# A nanobody against a Marinomonas Hpt domain

A tryptophan, with an arginine as its next neighbor, was the most distinctive residue of this site on the Hpt domain protein from Marinomonas. The surrounding surface was mostly helical and mixed aliphatic side chains with several glutamates. The binder was a 125-residue nanobody, numbered here sequentially along its chain.

Target sequence: MTSTAKQFDYHDFKWRLGENTELMKVVVSEFLNEAYSFLEAIEDEVTAKNWNQVAPLAHKVKGASSEVSSLYLPSLAKKLELAARDELVDEVLLYKADLKKHFDALAEEMRVEFDL

Starting nanobody: QVQLVESGGGSVQAGGSLRLSCAASGRKLSAYFSAWFRQAPGKERENVAVILFSSGSAYYAESVKGRFTISRDNAKNTVYLQMNSLKPEDTAVYYCAAIYRDYDDDGERTFKVYWGQGTQVTVSS

Structure prediction before any mutation:
Amino acid sequence: MTSTAKQFDYHDFKWRLGENTELMKVVVSEFLNEAYSFLEAIEDEVTAKNWNQVAPLAHKVKGASSEVSSLYLPSLAKKLELAARDELVDEVLLYKADLKKHFDALAEEMRVEFDL
Amino acid sequence: QVQLVESGGGSVQAGGSLRLSCAASGRKLSAYFSAWFRQAPGKERENVAVILFSSGSAYYAESVKGRFTISRDNAKNTVYLQMNSLKPEDTAVYYCAAIYRDYDDDGERTFKVYWGQGTQVTVSS
Repeated sequence: MTSTAKQFDYHDFKWRLGENTELMKVVVSEFLNEAYSFLEAIEDEVTAKNWNQVAPLAHKVKGASSEVSSLYLPSLAKKLELAARDELVDEVLLYKADLKKHFDALAEEMRVEFDL
Repeated sequence: QVQLVESGGGSVQAGGSLRLSCAASGRKLSAYFSAWFRQAPGKERENVAVILFSSGSAYYAESVKGRFTISRDNAKNTVYLQMNSLKPEDTAVYYCAAIYRDYDDDGERTFKVYWGQGTQVTVSS
């Protein structure tokens, strides 16, 4: 599967911010920094096998990605959160990888869209 | 649940100054950011300024850069727009907006957007 599929709902995001592209750019810039930080922390906690710390970080990714109308990250982050709470290690590794892959695709799409 | 009340509008001569206030009432704010918009007669509403609450970073429309300053008083739950060197083309109804993080029915983080009712600014030549 290619990484060219649309990663967020541009029109929904724009509508929620009053049709203002300058607001969208501000929010995207903050989101990319915030979500990257959460994903780095998830990687660290998985490496340390701290499953009880992975779940709240995944929850934060879910919330942050929903705010920018991401099409894929909220459901992947929810799956990661639930897998981490149940200490299902193979699923944690799978959803962590899928989450990172889709975040990278989303971030690239957003940097192009908003000239970042 | 949240009401935004603008004040400070009025009539001034070109070159004058006004300070708009946007006071939030209701529950205590944990707003993500606030913005000022304006709408002149016969025109689309446009964003004037944005302030992010986490960093204090501010962003401005090109037409007002260097003349307008957005700021925030956390203790008073109030956002200000200082408007200097006013021009007749700044005549508009000015609206504040506040964007909050909240949770939807599934527990996911989302936006709640609140608007004030507007305050008139008139700049005579």

Nothing was measured at the bench: all structures and effects on binding were predicted by a model. Each mutant was built on the best design so far, the baseline, and compared with it. The starting nanobody could not be placed on the target with confidence.

## Tyr59 to Val and Phe111 to Trp

The first mutant combined Tyr59 to Val in the binder's CDR2 with Phe111 to Trp in CDR3. Neither original residue had contacts that could be trusted.

It would seem that the pair left predicted affinity lower, and the starting design remained the baseline. The mutant's placement was also uncertain, so I could not separate the effect of shrinking one aromatic from that of enlarging the other.

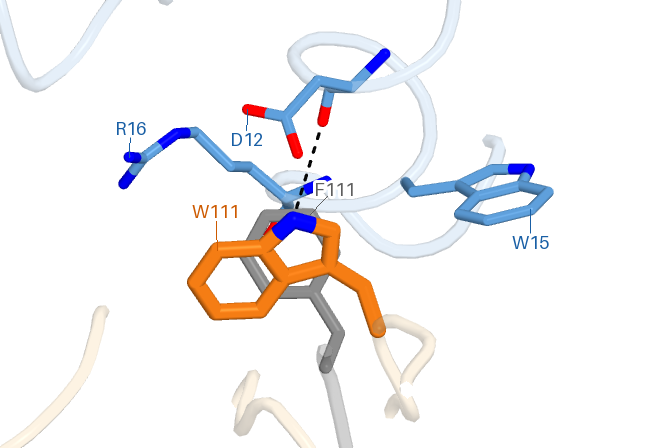
Phe111 to Trp, with the old binder laid onto the new pose, showing the old side chain in gray, the new one in orange and target Asp12, Trp15 and Arg16 in blue. Each close-up shows one of several predicted models, with close polar atoms joined by dashes; a bond that most other predictions lack is treated as absent in the text.

## Tyr32 to Phe and Arg101 to Lys

Tyr32 to Phe removed a hydroxyl from CDR1, while Arg101 to Lys kept a positive charge in CDR3 but gave up the guanidinium group. The partners of both original residues were unknown.

If I had to sum up the prediction in a word, it would be worse. Both substitutions were conservative, and with the complex still poorly defined, no contact explained the decline. Neither was kept.

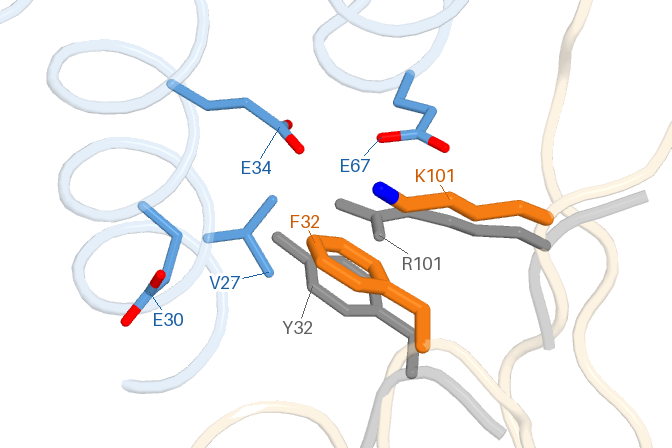
Tyr32 to Phe and Arg101 to Lys, with target Val27, Glu30, Glu34 and Glu67.

## Arg109 to Pro

Binder Arg109, in CDR3, had no established partner when it was changed to proline.

The model suggested that this left affinity lower than before, and it was dropped. No reliable binding mode emerged. Proline restricts the backbone and lacks an amide hydrogen, either of which might have troubled the loop.

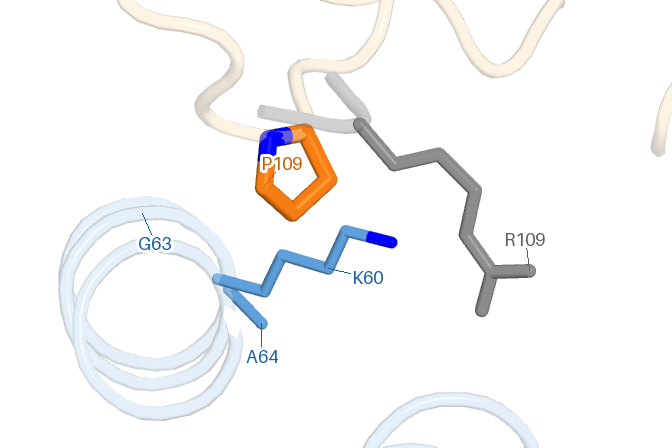
Arg109 to Pro, with the old binder laid onto the new pose, beside target Lys60, Gly63 and Ala64.

## Phe111 to Lys and Val113 to Tyr

Two hydrophobic CDR3 residues, neither yet located against the target, were changed together: Phe111 to Lys and Val113 to Tyr.

For the binder carrying both, the predicted association was disfavored relative to the baseline, which stood. The docking stayed ambiguous, so either the new charge or the added bulk could have been responsible.

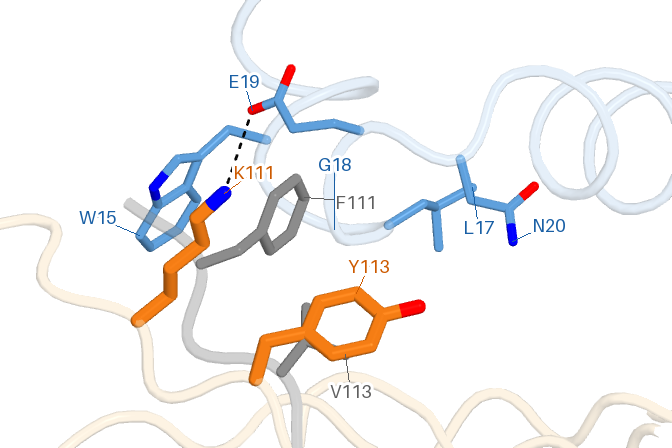
Phe111 to Lys and Val113 to Tyr, with the old binder laid onto the new pose, near target Trp15, Leu17 and Asn20.

## Tyr103 to Phe and Thr110 to Ala

Tyr103 to Phe and Thr110 to Ala each took a hydroxyl out of CDR3. What the original side chains touched was unresolved.

It would seem that modelled affinity stayed about where it was, and the baseline was retained. Perhaps neither hydroxyl mattered much, though an equally uncertain complex was weak evidence for that.

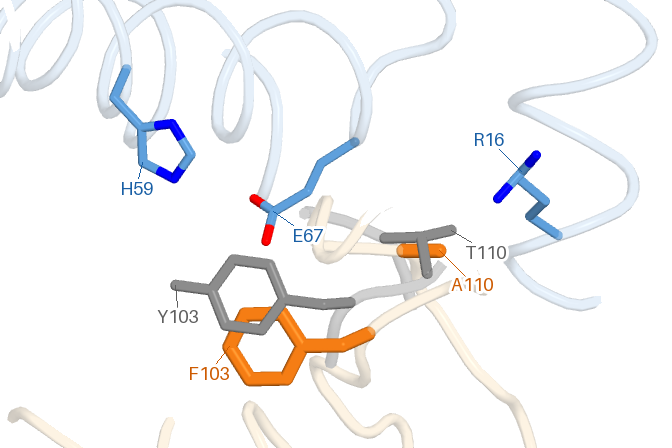
Tyr103 to Phe and Thr110 to Ala, with target Arg16, His59 and Glu67.

## Gly107 to Asp

Gly107, also without a known contact, followed a cluster of aspartates in the binder's CDR3. It became another aspartate.

In a word, the computed result was worse, and the glycine stayed. There was again no dependable interface to inspect. The loop may have needed glycine's flexibility, or tolerated no more negative charge.

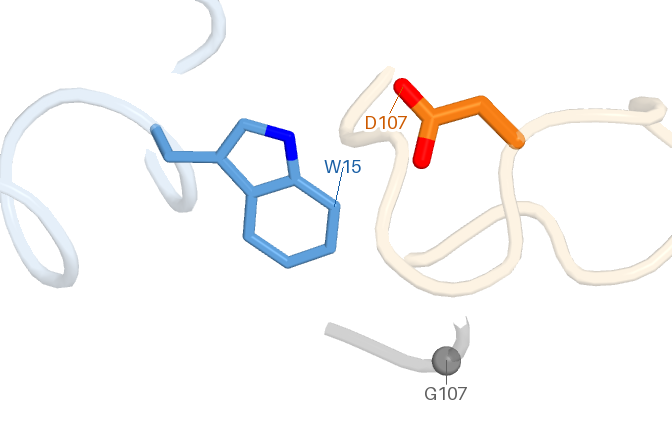
Gly107 to Asp, with the old binder laid onto the new pose, beside target Trp15.

## Phe111 to His

Binder Phe111, its surroundings still undefined, was changed on its own to histidine, a smaller and more polar ring.

The model suggested lower affinity than before, so histidine was not adopted. The mutant had no convincing orientation on the target, but this single substitution hinted that the position preferred a nonpolar ring.

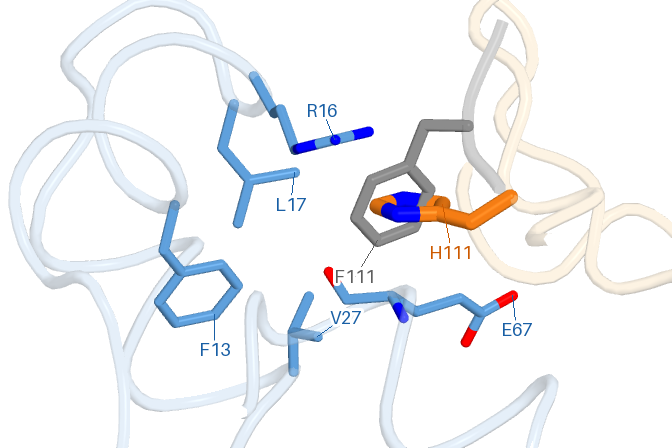
Phe111 to His, with target Phe13, Arg16, Leu17, Val27 and Glu67.

## Leu52 to Phe

In CDR2, Leu52 to Phe exchanged a branched aliphatic side chain for an aromatic one. The leucine had no assignable contacts.

For the binder carrying Phe52, the predicted association was strongly favored, and this mutant became the baseline. The complex now had a well-defined arrangement, with Phe52 lying against target Glu30. A flat ring can cover the methylene groups of a glutamate, and that extra surface may have helped settle the nanobody, although this contact alone hardly explained so large a change.

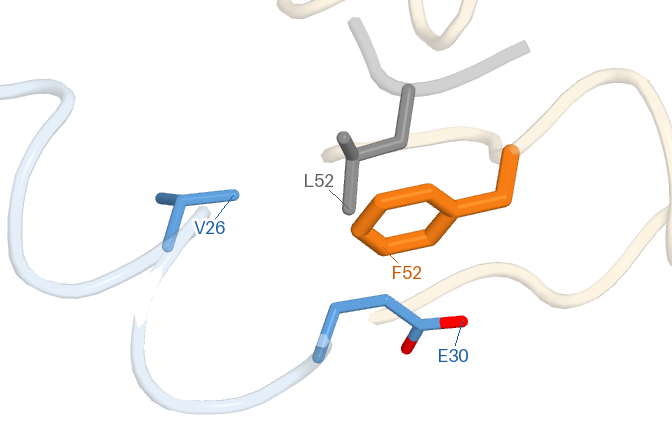
Leu52 to Phe, with target Val26 and Glu30.

## Arg109 to Phe

In the new baseline, binder Arg109 made a backbone hydrogen bond to target Arg16, rested against Gly63 and Glu67, and formed a salt bridge with Glu67. It was replaced by phenylalanine.

It would seem that the substitution left predicted affinity higher, and it was carried forward. Phe109 gave up the salt bridge and the Gly63 contact but kept the hydrogen bond and the packing against Glu67. Next to it, binder Thr110 settled against target Trp15 and Arg16, and Phe111 gained a main-chain hydrogen bond with Arg16. Meanwhile binder Tyr32 left target Glu30, and Arg101 lost its salt bridge to Glu34. My inference was that closer seating of CDR3 along Trp15 and Arg16 outweighed the lost charge pairs.

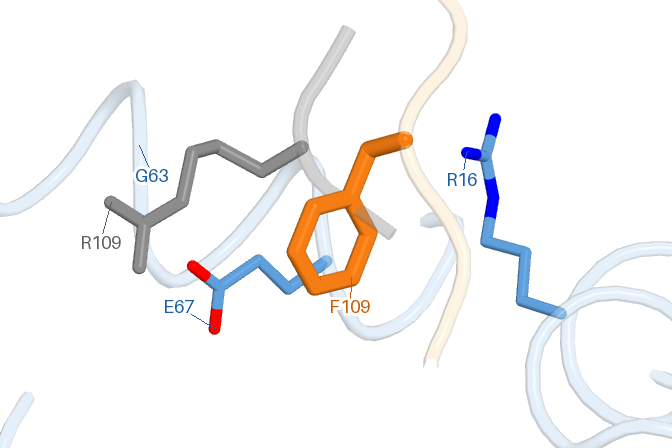
Arg109 to Phe, with target Arg16, Gly63 and Glu67.

## Phe109 to Pro and Phe111 to Leu

This mutant combined Phe109 to Pro with Phe111 to Leu. Both binder residues had been hydrogen-bonded through the backbone to target Arg16. Phe109 also touched Glu67, while Phe111 lay against Arg16, Leu17 and Val27.

My word for this prediction would be worse, and by a wide margin, so both rings stayed. Pro109 touched only target Ser66, and Leu111 reached Leu17, Val27 and Glu67, but both backbone bonds to Arg16 were gone. Binder Thr110 traded its packing on Trp15 and Arg16 for a hydrogen bond to Arg16, and framework Arg45 lost its salt bridge to target Glu22. The Tyr32–Glu30 and Arg101–Glu34 contacts returned, evidently without compensating. The loop seemed to have slipped, though I could not apportion that between the substitutions.

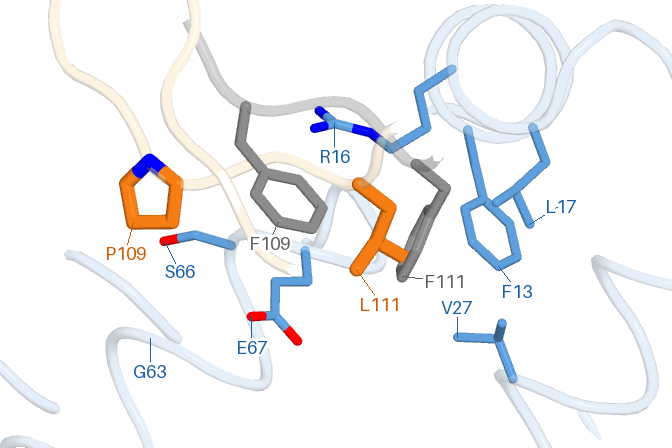
Phe109 to Pro and Phe111 to Leu, with target Arg16, Leu17, Val27, Ser66 and Glu67.

## Thr110 to Ala

Binder Thr110, which leaned on target Trp15 and Arg16, was trimmed to alanine.

The model suggested that affinity remained about where it was, and the baseline kept its threonine. Ala110 still touched Arg16 but no longer reached Trp15. Apparently neither the hydroxyl nor that particular Trp15 contact contributed much.

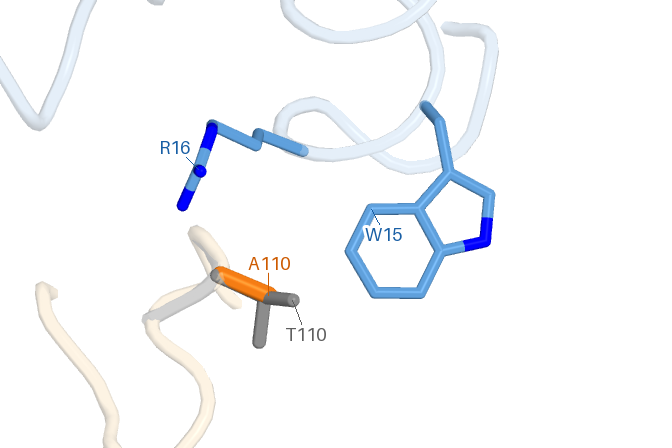
Thr110 to Ala, with target Trp15 and Arg16.

## Tyr59 to Phe and Phe111 to Trp

Tyr59 to Phe altered a CDR2 residue that only grazed target Glu30 and Asn33. It came with Phe111 to Trp, at the CDR3 position seated against Arg16, Leu17 and Val27.

For this binder, the predicted association was heavily disfavored relative to the baseline, and the pair was discarded. The model could no longer place the nanobody reliably. I suspected the more deeply engaged position 111, but this mutant alone could not establish that.

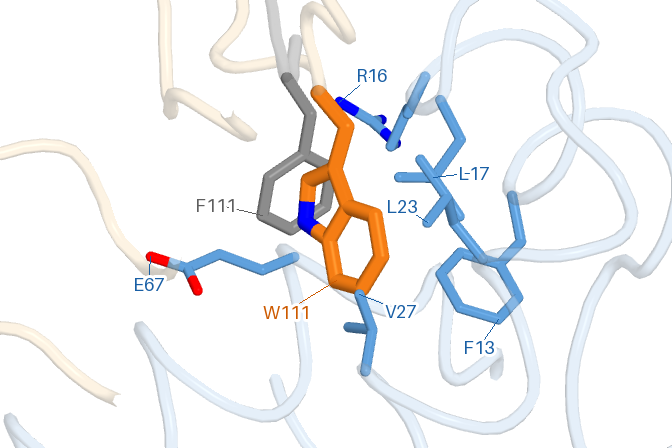
Phe111 to Trp, with the mutant laid onto the earlier design's pose, among target Phe13, Arg16, Leu17, Leu23, Val27 and Glu67.

## Phe111 to Trp

Here Phe111 to Trp was made alone, again enlarging the residue that packed against target Arg16, Leu17 and Val27 and shared a main-chain hydrogen bond with Arg16.

It would seem that tryptophan left computed affinity far lower, and the baseline held. The defined binding mode vanished again, so this substitution was sufficient without any change at Tyr59. The indole was plausibly too large for the space the phenyl ring occupied.

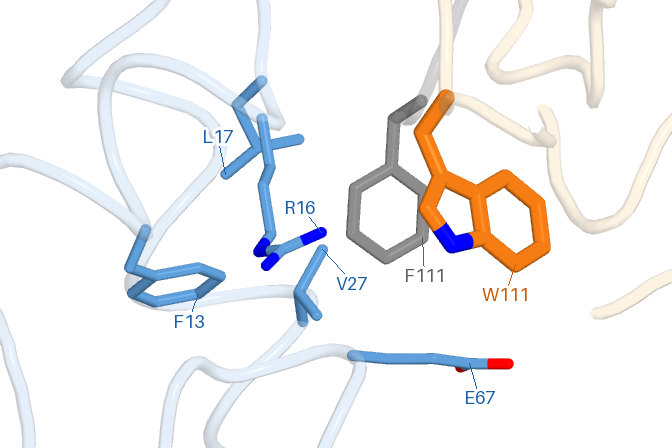
Phe111 to Trp alone, with the mutant laid onto the earlier design's pose, among target Phe13, Arg16, Leu17, Val27 and Glu67.

## Ser54 to Arg and Thr110 to Val

Ser54 to Arg changed a CDR2 residue with no persistent target contact. Thr110 to Val replaced a hydroxyl with a methyl at the CDR3 position touching target Trp15 and Arg16.

In a word, the prediction was better, and both substitutions entered the baseline. Val110 packed against Trp15 but no longer against Arg16, while Arg54 found no lasting partner. Valine might have suited the indole face, or arginine might have complemented the acidic site at a distance. Neither was tested alone, so the credit stayed with the pair.

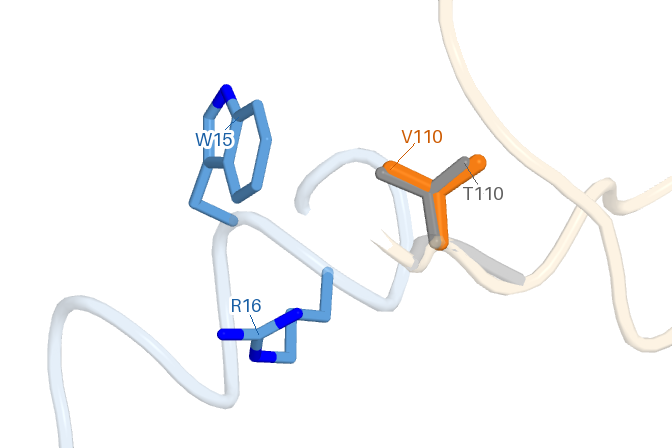
Thr110 to Val, with target Trp15 and Arg16.

## Phe111 to Leu

Binder Phe111 now contacted target Arg16, Leu17, Val27 and Glu67 and retained its main-chain bond with Arg16. It was changed to leucine.

The model suggested much lower affinity than before, so phenylalanine remained. Leu111 preserved the hydrogen bond but packed only against Leu17. Binder Ile99 lost target Leu23, Arg101 lost its packing on Glu67, and Val113 lost Asn20. In CDR2, Ser55 and Tyr59 gained hydrogen bonds to target Glu30, and Tyr59 also met Ser29. I read this as a shift toward CDR2, with the new polar contacts failing to repay the loosened CDR3. Hydrophobicity alone was apparently insufficient at 111.

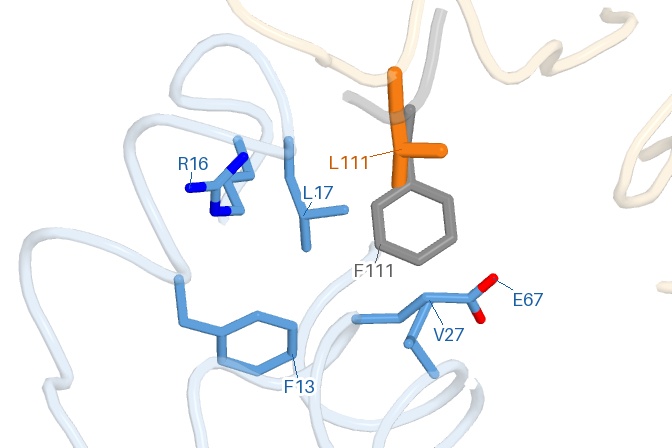
Phe111 to Leu, with target Phe13, Arg16, Leu17, Val27 and Glu67.

## What the predictions favored

The best design carried Leu52 to Phe, Ser54 to Arg, Arg109 to Phe and Thr110 to Val. It had a confidently modelled interface and was predicted to bind far better than the starting nanobody.

Final nanobody: QVQLVESGGGSVQAGGSLRLSCAASGRKLSAYFSAWFRQAPGKERENVAVIFFRSGSAYYAESVKGRFTISRDNAKNTVYLQMNSLKPEDTAVYYCAAIYRDYDDDGEFVFKVYWGQGTQVTVSS

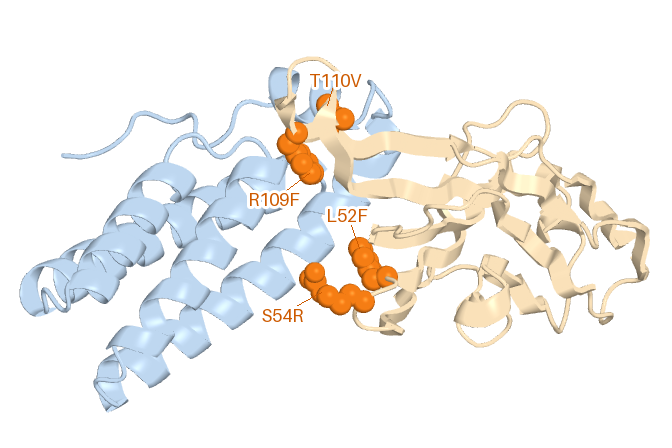
The whole final complex, with the target in pale blue, the binder in pale orange and side chains that differ from the start as orange spheres.

The predictions favored a largely hydrophobic binder face over the target's Leu17, Leu23, Val26 and Val27. Binder Phe33 covered Val26 and Val27, Val50 met Val26, and Phe37, Ile99 and Val113 gathered around Leu23. At the polar edges, framework Arg45 paired with target Glu22, Trp115 hydrogen-bonded to Asn20, and Arg101 paired with Glu67. Most of these binder positions were never varied, so their importance was inferred from the structure.

The clearest preferences were for phenylalanine at binder 52 against target Glu30, at 109 against Glu67, and at 111 against Arg16, Leu17 and Val27, with the backbone at 109 and 111 bonded to Arg16. Position 110, beside target Trp15, accepted several small side chains, and valine there was favored in combination with Arg54. The predictions argued against proline at 109, aspartate at 107, and every larger, smaller or more polar replacement tried for Phe111. Above all, they favored keeping CDR3 closely seated along the target's Trp15 to Leu17, even at the price of a salt bridge.